# Replacements in a nanobody against a YlbF family regulator

The target was a YlbF family regulator from Thermoanaerobacteraceae.

Target sequence: MSLVLAKALELGAALSKCEELREVREAERAMLEDPAARALIEEFQNCRQELEWARLQGMEPTAEQEEAFRSVRERMNANPHIIRFLEVQERFEKVLQQVNQIISHALYGGCGGGCAGCSGCEE

Starting nanobody sequence: QLQLVESGGGLVQAGGSMRLSCAASGSLSGFIVGWHRQAPGKQRELVAAIFKDRTKYDDSVKGRFTISRDNTKNTVYLQMNSLKVEDTAVYYCARLDAGSLGRFSYWGQGTQVTVSS

This is the structural model for those sequences.
Amino acid sequence: MSLVLAKALELGAALSKCEELREVREAERAMLEDPAARALIEEFQNCRQELEWARLQGMEPTAEQEEAFRSVRERMNANPHIIRFLEVQERFEKVLQQVNQIISHALYGGCGGGCAGCSGCEE
Amino acid sequence: QLQLVESGGGLVQAGGSMRLSCAASGSLSGFIVGWHRQAPGKQRELVAAIFKDRTKYDDSVKGRFTISRDNTKNTVYLQMNSLKVEDTAVYYCARLDAGSLGRFSYWGQGTQVTVSS
């Protein structure tokens, strides 16, 4: 196993034990145990599939389909378990983003991959 | 994690018939499921799709291909009749997920269909 892969395994272990991921798992369980949240998730999934089916037919969504999608999103935003899940998921995604930023910095220094600003990079 | 496994491909003479199966490790109910194909050197194209009781077919296969579903077996089928040489391709099934937390489709590894003249 290469040194790079060994360190990747260590990173994976650290991520699997981090508090942010634990919070995501706990929030997901609470959300799926809530009958109202489950019903909203199922309704959301159906609305999304209907919109995508219309797209596959080369059709624009109807006003009724767009309203149904908007309505379910509003009700999801009012469900405390769904909102909690989205909040903790965002925090975990920030952890992953920070990991990616560390890797990018190591590969490209402060200039990043784009280097369009390398002449403007500041130490 | 959903896994899709295609089967039923092989060699068939032009004018012949073949049925493809797509077995899923989880539910396909309530999702759009499609059969796609990719001929050598061409882009992957949707051949047929099914959503609930509704179906859609590419014009090139209408009247010859039939998509169907057995929810008790988590399986989608593609019955292909009156096969032509131009139907030669790798056939893939896919389930379209439309979740707001991530948009992705689950794909099988494909099954080769070869139509000889």

Every structure and binding outcome described here came from computation, and none was measured in an experiment.

## F51Y/K56L/A98S

In the binder's CDR2 (numbered sequentially along the chain), F51 lay against target Q49, E50 and W53, and K56 against target W53, L56 and Q57. A98 in CDR3 touched target R48. Under F51Y/K56L/A98S, the predicted interaction was essentially unaffected, so the starting design remained the incumbent, the best design so far.

Y51 kept its neighbours and added a hydrogen bond to target E50, while S98 gained contact with target Q45 and a backbone hydrogen bond to R48. The new leucine lost target Q57. These changes may have cancelled, or each may have mattered little.

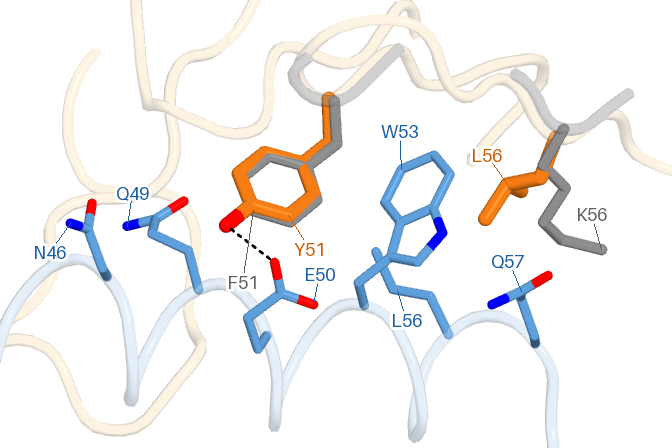
F51Y and K56L are shown near target Q49, E50, W53, L56 and Q57, with old side chains gray, new ones orange and target residues blue. In every panel, a dashed line is a polar contact in that particular model; some don't hold up in repeat predictions, and the text doesn't count them.

## T55Y

Binder T55 in CDR2 only grazed target W53. The T55Y mutant was expected to bind about as well as the incumbent and was not kept.

Tyrosine also just brushed W53, suggesting that this position was poorly placed to use a larger side chain.

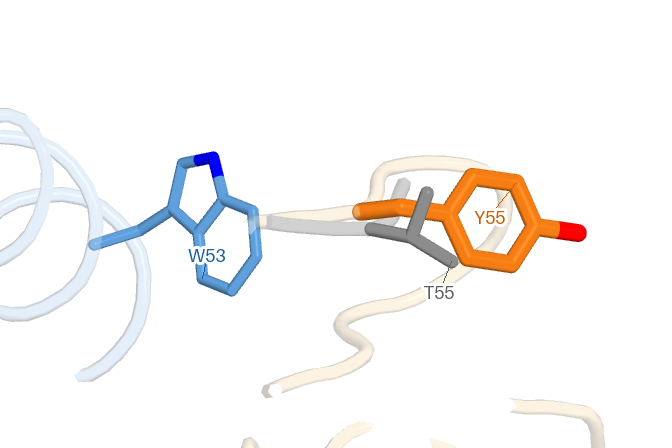
T55Y is shown beside target W53.

## G99I

G99 in the binder's CDR3 made only glancing contact with target F44 and Q45. With G99I, the binder was predicted to hold the target much as before, and glycine stayed.

The isoleucine reached target I41, but binder L101 lost its contact with target F85. One hydrophobic contact had apparently been traded for another.

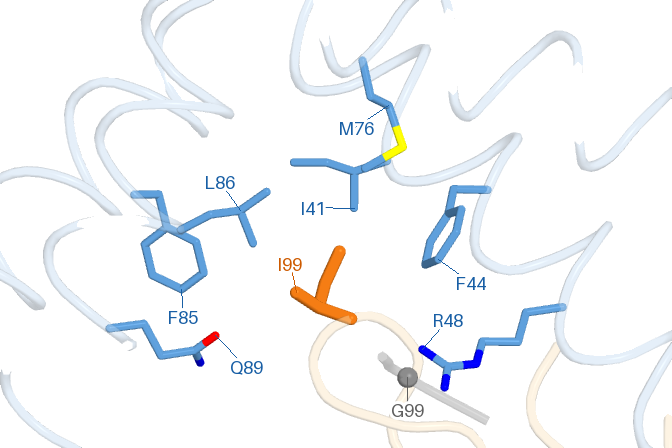
G99I is shown among target I41, F44, R48 and F85.

## F31M/I32R/F51W

In the binder's CDR1, F31 touched target Q45 and Q49, while I32 made a backbone hydrogen bond to Q49 and nestled against Q49, E52, W53 and L56. Binder F51 covered target Q49, E50 and W53. Under F31M/I32R/F51W, the computed interaction was strongly disfavoured, and the incumbent stood.

No reliable bound arrangement emerged, so contacts could not explain the result. A long, charged arginine may have fitted badly where isoleucine had met W53 and L56, but its effect was not isolated.

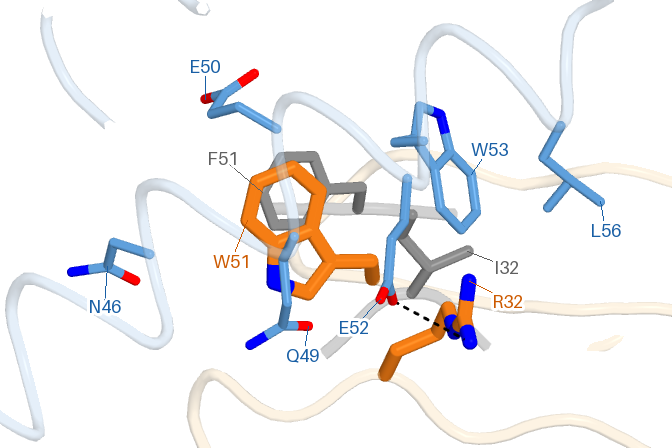
I32R and F51W are shown with target Q49, E50, E52, W53 and L56.

## I32L/R54L/A98L

This mutant put leucine in place of binder I32, beside target Q49, E52, W53 and L56; binder R54, which formed a salt bridge with target E50 and leaned on W53; and binder A98, next to target R48. It was expected to bind far less tightly than the incumbent and was dropped.

The binder could not be placed with confidence. Removing the salt bridge, altering the branching at position 32 and crowding position 98 were all plausible causes.

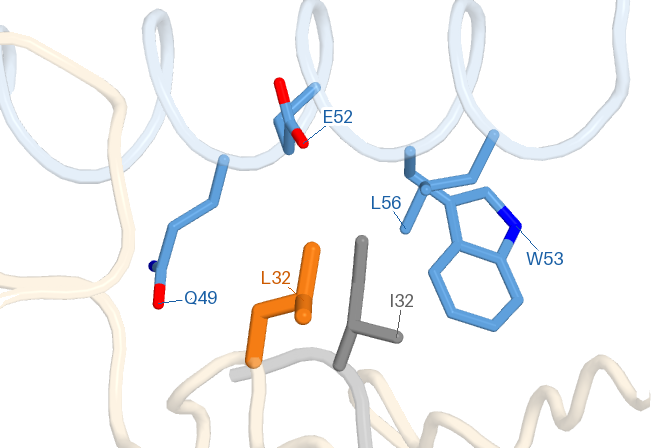
I32L is shown near target Q49, E52, W53 and L56.

## F51W/K56L/L101D

Binder F51 and K56 both touched target W53 and its neighbours, while L101 in CDR3 rested on the hydrophobic target residues F85 and L86. With F51W/K56L/L101D, modelled binding was about as strong as before, and the incumbent was retained.

The binder shifted, however. W51 kept the old contacts, the new leucine met target W53 and Q57, and D101 left the hydrophobic patch to skim target E52 and R55. Binder I32 lost its hydrogen bond to Q49 and binder K52 its salt bridge with E50, while binder F104 gained target L56. The new arrangement may have compensated for the losses, so the tie did not show that the patch accepted aspartate.

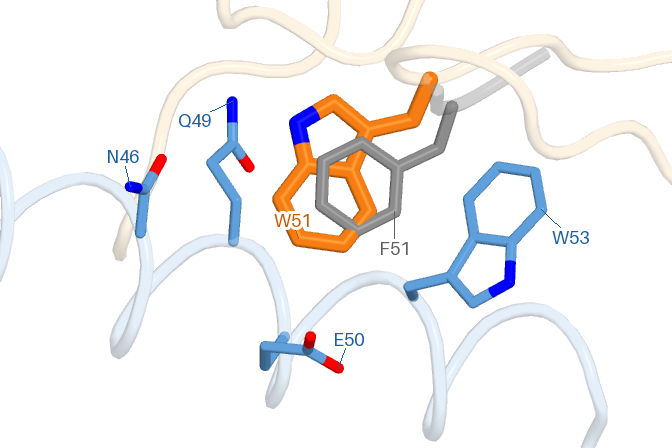
F51W is shown with target N46, Q49, E50 and W53.

## L96F/A98S/L101F

In the binder's CDR3, L96 made a backbone hydrogen bond to target Q49 and touched E52, A98 met target R48, and L101 lay on target F85 and L86. Under L96F/A98S/L101F, the predicted interaction was favoured, and this mutant became the incumbent.

F96 kept its hydrogen bond and added packing against Q49, whereas S98 made only faint contacts. F101 spread across target M31, I41, M76, I82, F85 and L86 and formed a backbone hydrogen bond to Q89. Fuller coverage of this hydrophobic patch by a broad ring was a likely contributor, although no replacement could be credited alone.

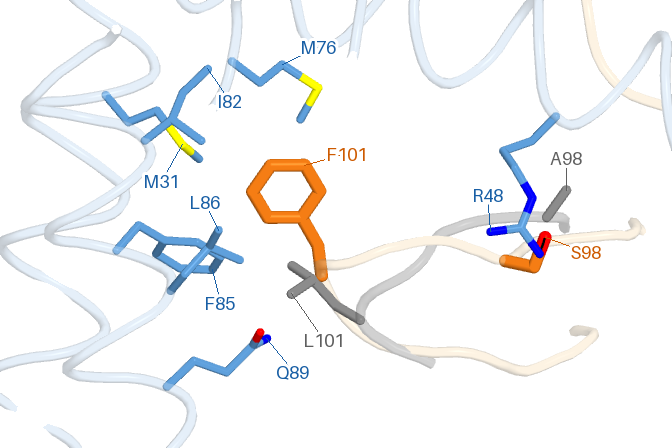
L101F and A98S are shown with target M31, R48, M76, I82, F85, L86 and Q89.

## G30D/F31M/F96M

These binder positions all bordered target Q49: G30 grazed it, F31 rested on it, and F96 hydrogen-bonded to it through the backbone while touching both Q49 and E52. The G30D/F31M/F96M mutant was expected to bind less tightly than the incumbent and was set aside.

D30 and M31 made much the same contacts as their predecessors, but M96 retained only E52. The loosened hold on Q49 offered a possible explanation, though the CDR1 replacements could also have contributed.

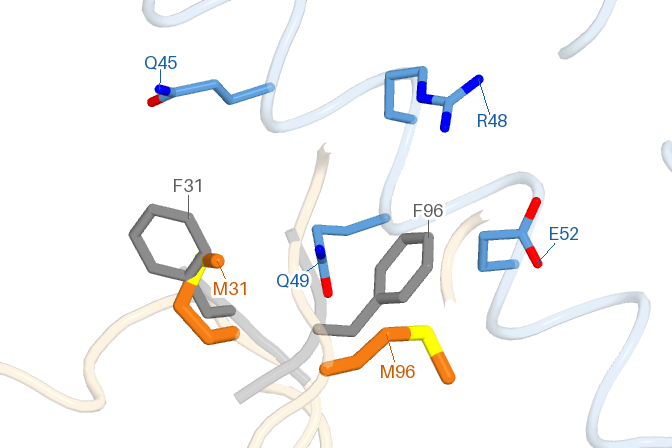
F96M and F31M are shown near target Q45, R48, Q49 and E52.

## G30N/F51Q/F96Y

Binder G30 sat at the edge of target Q49, F51 covered target Q49, E50 and W53, and F96 engaged target Q49 and E52. With G30N/F51Q/F96Y, the binder was predicted to bind far less avidly, and none of these replacements was kept.

There was no trustworthy complex to inspect. Glutamine may have been a poor substitute for an aromatic ring beside W53, or the hydroxyl of Y96 may have been hard to accommodate.

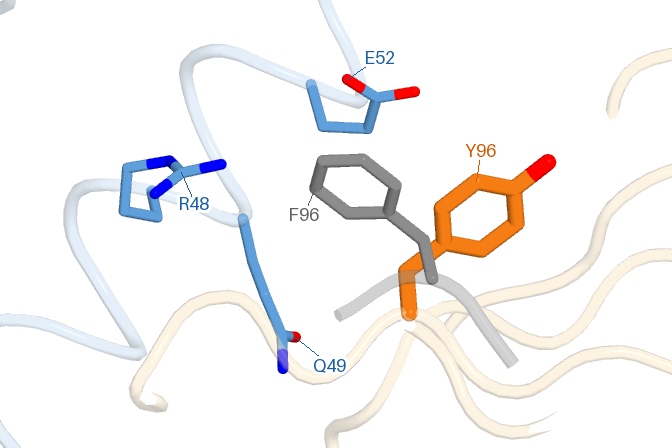
F96Y is shown beside target R48, Q49 and E52.

## S100I

S100 in the binder's CDR3 lightly brushed target F44, L86 and Q89. Under S100I, the computed interaction was favoured, and the replacement joined L96F/A98S/L101F in the incumbent.

I100 settled against target M31, I41, M76, F85 and L86. Binder F101 gave up target M76 and reached E28, while binder F31 lost target Q49. Exchanging a small polar side chain for a branched hydrocarbon probably buried enough hydrophobic surface to outweigh those losses.

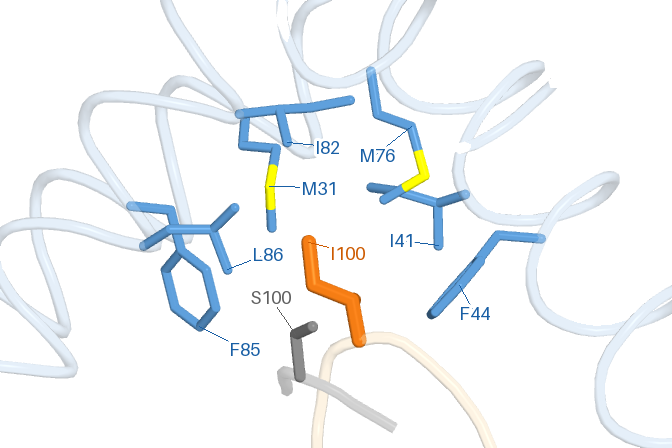
S100I is shown among target M31, I41, M76, F85 and L86, with the old binder laid onto the new pose.

## F101Y

Binder F101 now lay against target E28, M31 and F85. The F101Y mutant was expected to bind more tightly than the incumbent and took its place.

Y101 no longer packed against M31, but it kept E28 and F85 and formed a hydrogen bond to E28. Tyrosine seemed suited to the rim of the patch, where its ring could cover nonpolar surface while its hydroxyl met a carboxylate.

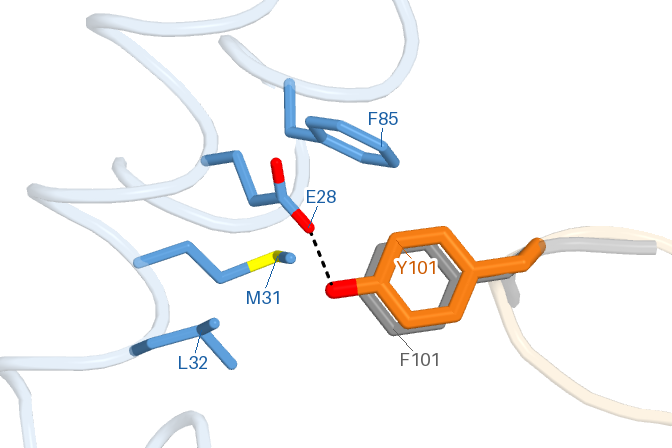
F101Y is shown with target E28, M31, L32 and F85.

## Y101D

Binder Y101 linked target F85 and E28 through ring contacts and its hydrogen bond. With Y101D, the binder was predicted to bind less avidly, so tyrosine stayed.

D101 scarcely reached target L86 and Q89. Binder S98 exchanged a hydrogen bond to target R48 for a backbone one to Q45, and binder F96 and I100 regained target Q49 and M76, respectively. These adjustments apparently could not replace the ring and its hydrogen bond, and E28 may also have repelled the aspartate.

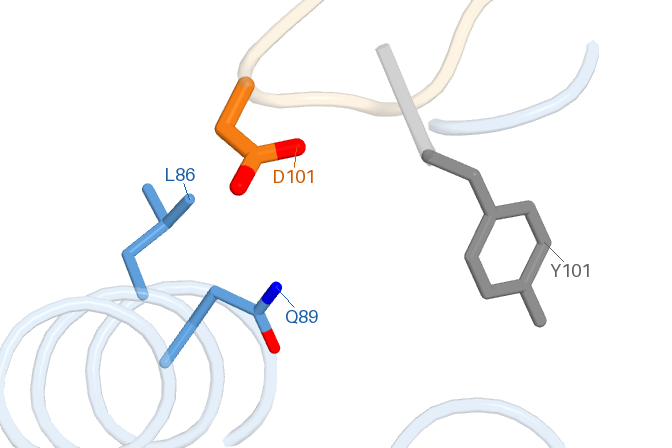
Y101D is shown near target L86 and Q89, with the old binder laid onto the new pose.

## F51R/R54I/F96Y

Binder F51 and R54 both met target E50 and W53, with R54 supplying a salt bridge, while binder F96 engaged target Q49 and E52. Under F51R/R54I/F96Y, the modelled interaction was heavily disfavoured, leaving the incumbent unchanged.

R51 preserved the old packing and hydrogen-bonded to target N46, but binder K52 lost both its own bond to N46 and its salt bridge with E50. I54 kept only W53, and Y96 only its backbone bond to Q49, although binder L46 gained target L56. Depriving E50 of its salt bridges was a likely cost. F96Y also remained suspect, since both mutants carrying it had fared poorly.

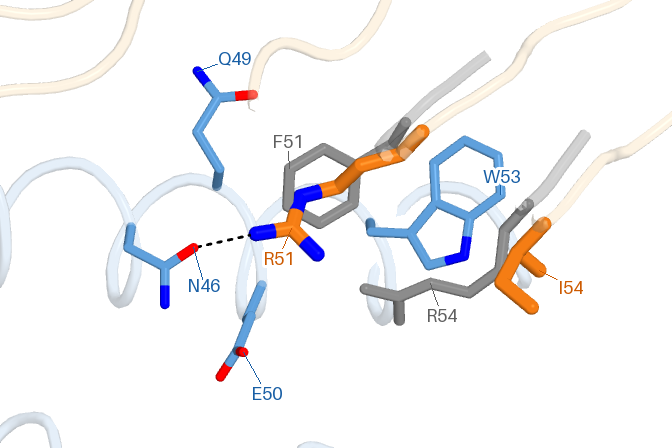
F51R and R54I are shown with target N46, Q49, E50 and W53.

## K56S

Binder K56 stretched along target W53, L56 and Q57. The K56S mutant was expected to bind about as well as the incumbent and was not adopted.

Serine kept W53, lost target L56 and hydrogen-bonded to Q57. Together with the earlier mutants carrying leucine here, this suggested that neither lysine's charge nor its length was essential.

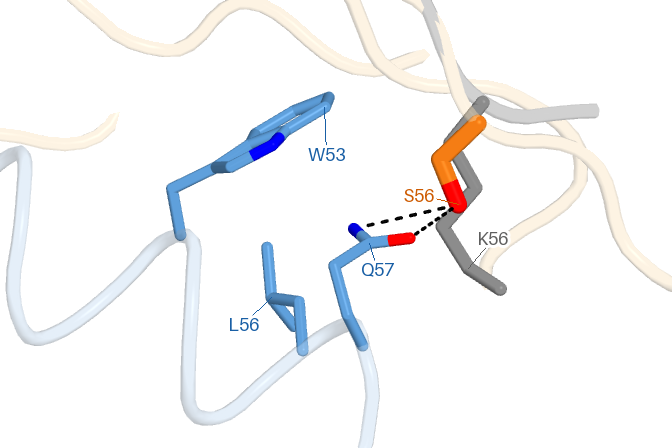
K56S is shown beside target W53, L56 and Q57.

## G99F

Binder G99 lay just within reach of target F44, Q45 and R48. With G99F, the binder was computed to bind less avidly, and glycine was retained.

F99 met target I41 and F85, binder F31 and F96 regained target Q49, and binder S98 added a backbone hydrogen bond to target Q45. Yet Y101 lost both its packing and its hydrogen bond with target E28. As with G99I, bulk here came at the expense of position 101, which perhaps now had more to lose.

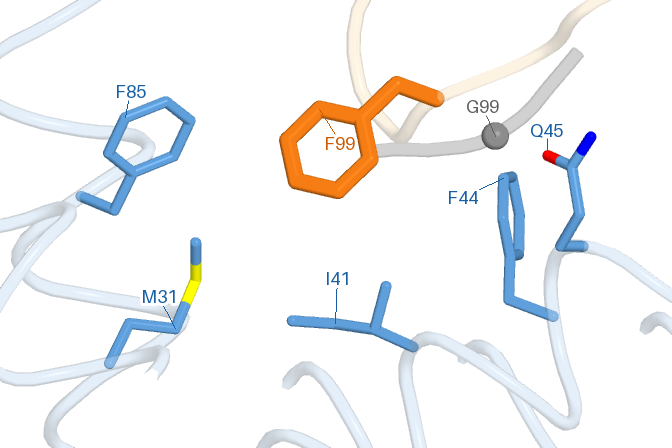
G99F is shown among target M31, I41, F44, Q45 and F85.

## I100L

In the incumbent, I100 rested on target I41, F85 and L86. Under I100L, the predicted interaction was disfavoured, and isoleucine stayed.

Leucine touched target M31, I41, F44, M76 and F85 but lost L86, and binder Y101 stopped packing against target E28. Because the two side chains share their size and hydrophobic character, branching probably made the difference, perhaps by influencing how the loop presented Y101.

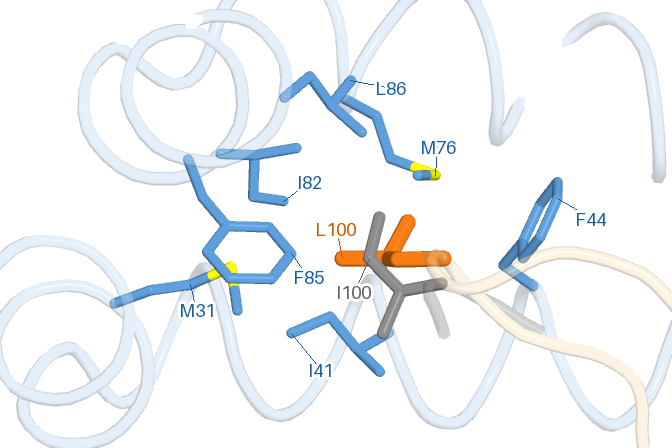
I100L is shown among target M31, I41, F44, M76, F85 and L86.

## F51W

Binder F51 still covered target Q49, E50 and W53. The F51W mutant was expected to bind less tightly than the incumbent and was discarded.

Tryptophan touched the same residues and binder F96 regained target Q49, but binder K52 lost its salt bridge with target E50. The larger ring may have disturbed that pairing. The same bridge had disappeared in F51W/K56L/L101D, where the accompanying changes and shifted pose may have masked the cost.

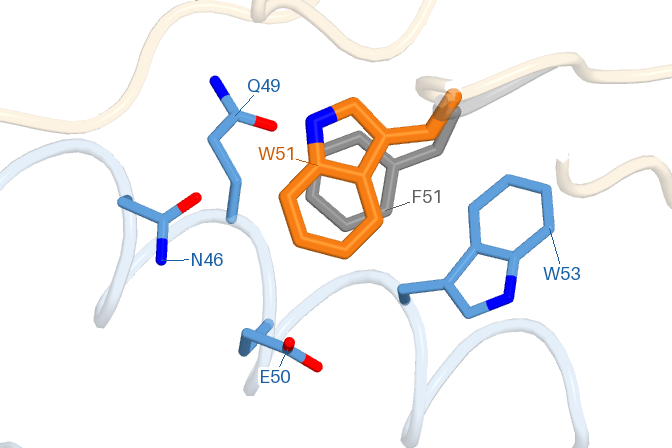
F51W is shown beside target N46, Q49, E50 and W53.

## The design carrying L96F/A98S/S100I/L101Y

The best design overall differed from the start only in CDR3. It was predicted to bind far better than the start, and its interface was modelled with confidence.

Final nanobody sequence: QLQLVESGGGLVQAGGSMRLSCAASGSLSGFIVGWHRQAPGKQRELVAAIFKDRTKYDDSVKGRFTISRDNTKNTVYLQMNSLKVEDTAVYYCARFDSGIYGRFSYWGQGTQVTVSS

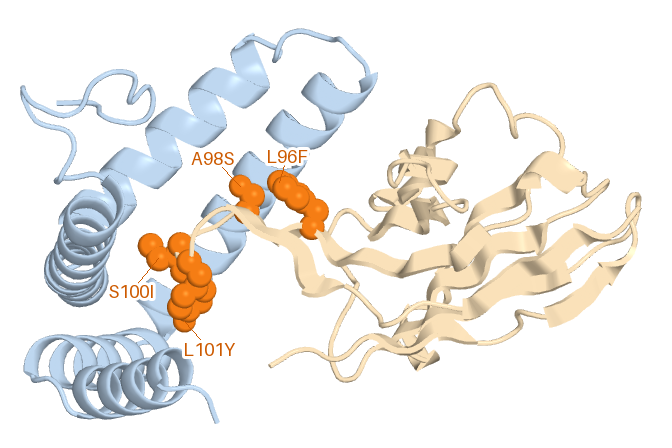
The whole final complex is shown with the target pale blue, the binder pale orange and the side chains that differ from the start as orange spheres.

## What the target wanted from a binder

The predictions favoured a binder that engaged two surfaces. Along the target helix bearing Q49 and W53, binder I32 and F96 supplied nonpolar packing and backbone hydrogen bonds to Q49, and F51 set a ring against W53. Positive binder residues complemented the helix's acids, with K52 and R54 pairing with E50 and R103 with E52. The small, polar S98 hydrogen-bonded to target R48, while binder positions 55 and 56 tolerated the replacements tried.

At the hydrophobic patch around target I41, F85 and L86, the predictions favoured isoleucine at binder position 100, followed by a tyrosine able to reach target E28. In that setting, they argued against phenylalanine at 99, leucine at 100, aspartate at 101 and tryptophan at 51. They also advised caution in replacing I32, R54 or F96, although that evidence came only from combined replacements. Added contacts tended not to improve predicted binding when they cost a neighbouring residue its own.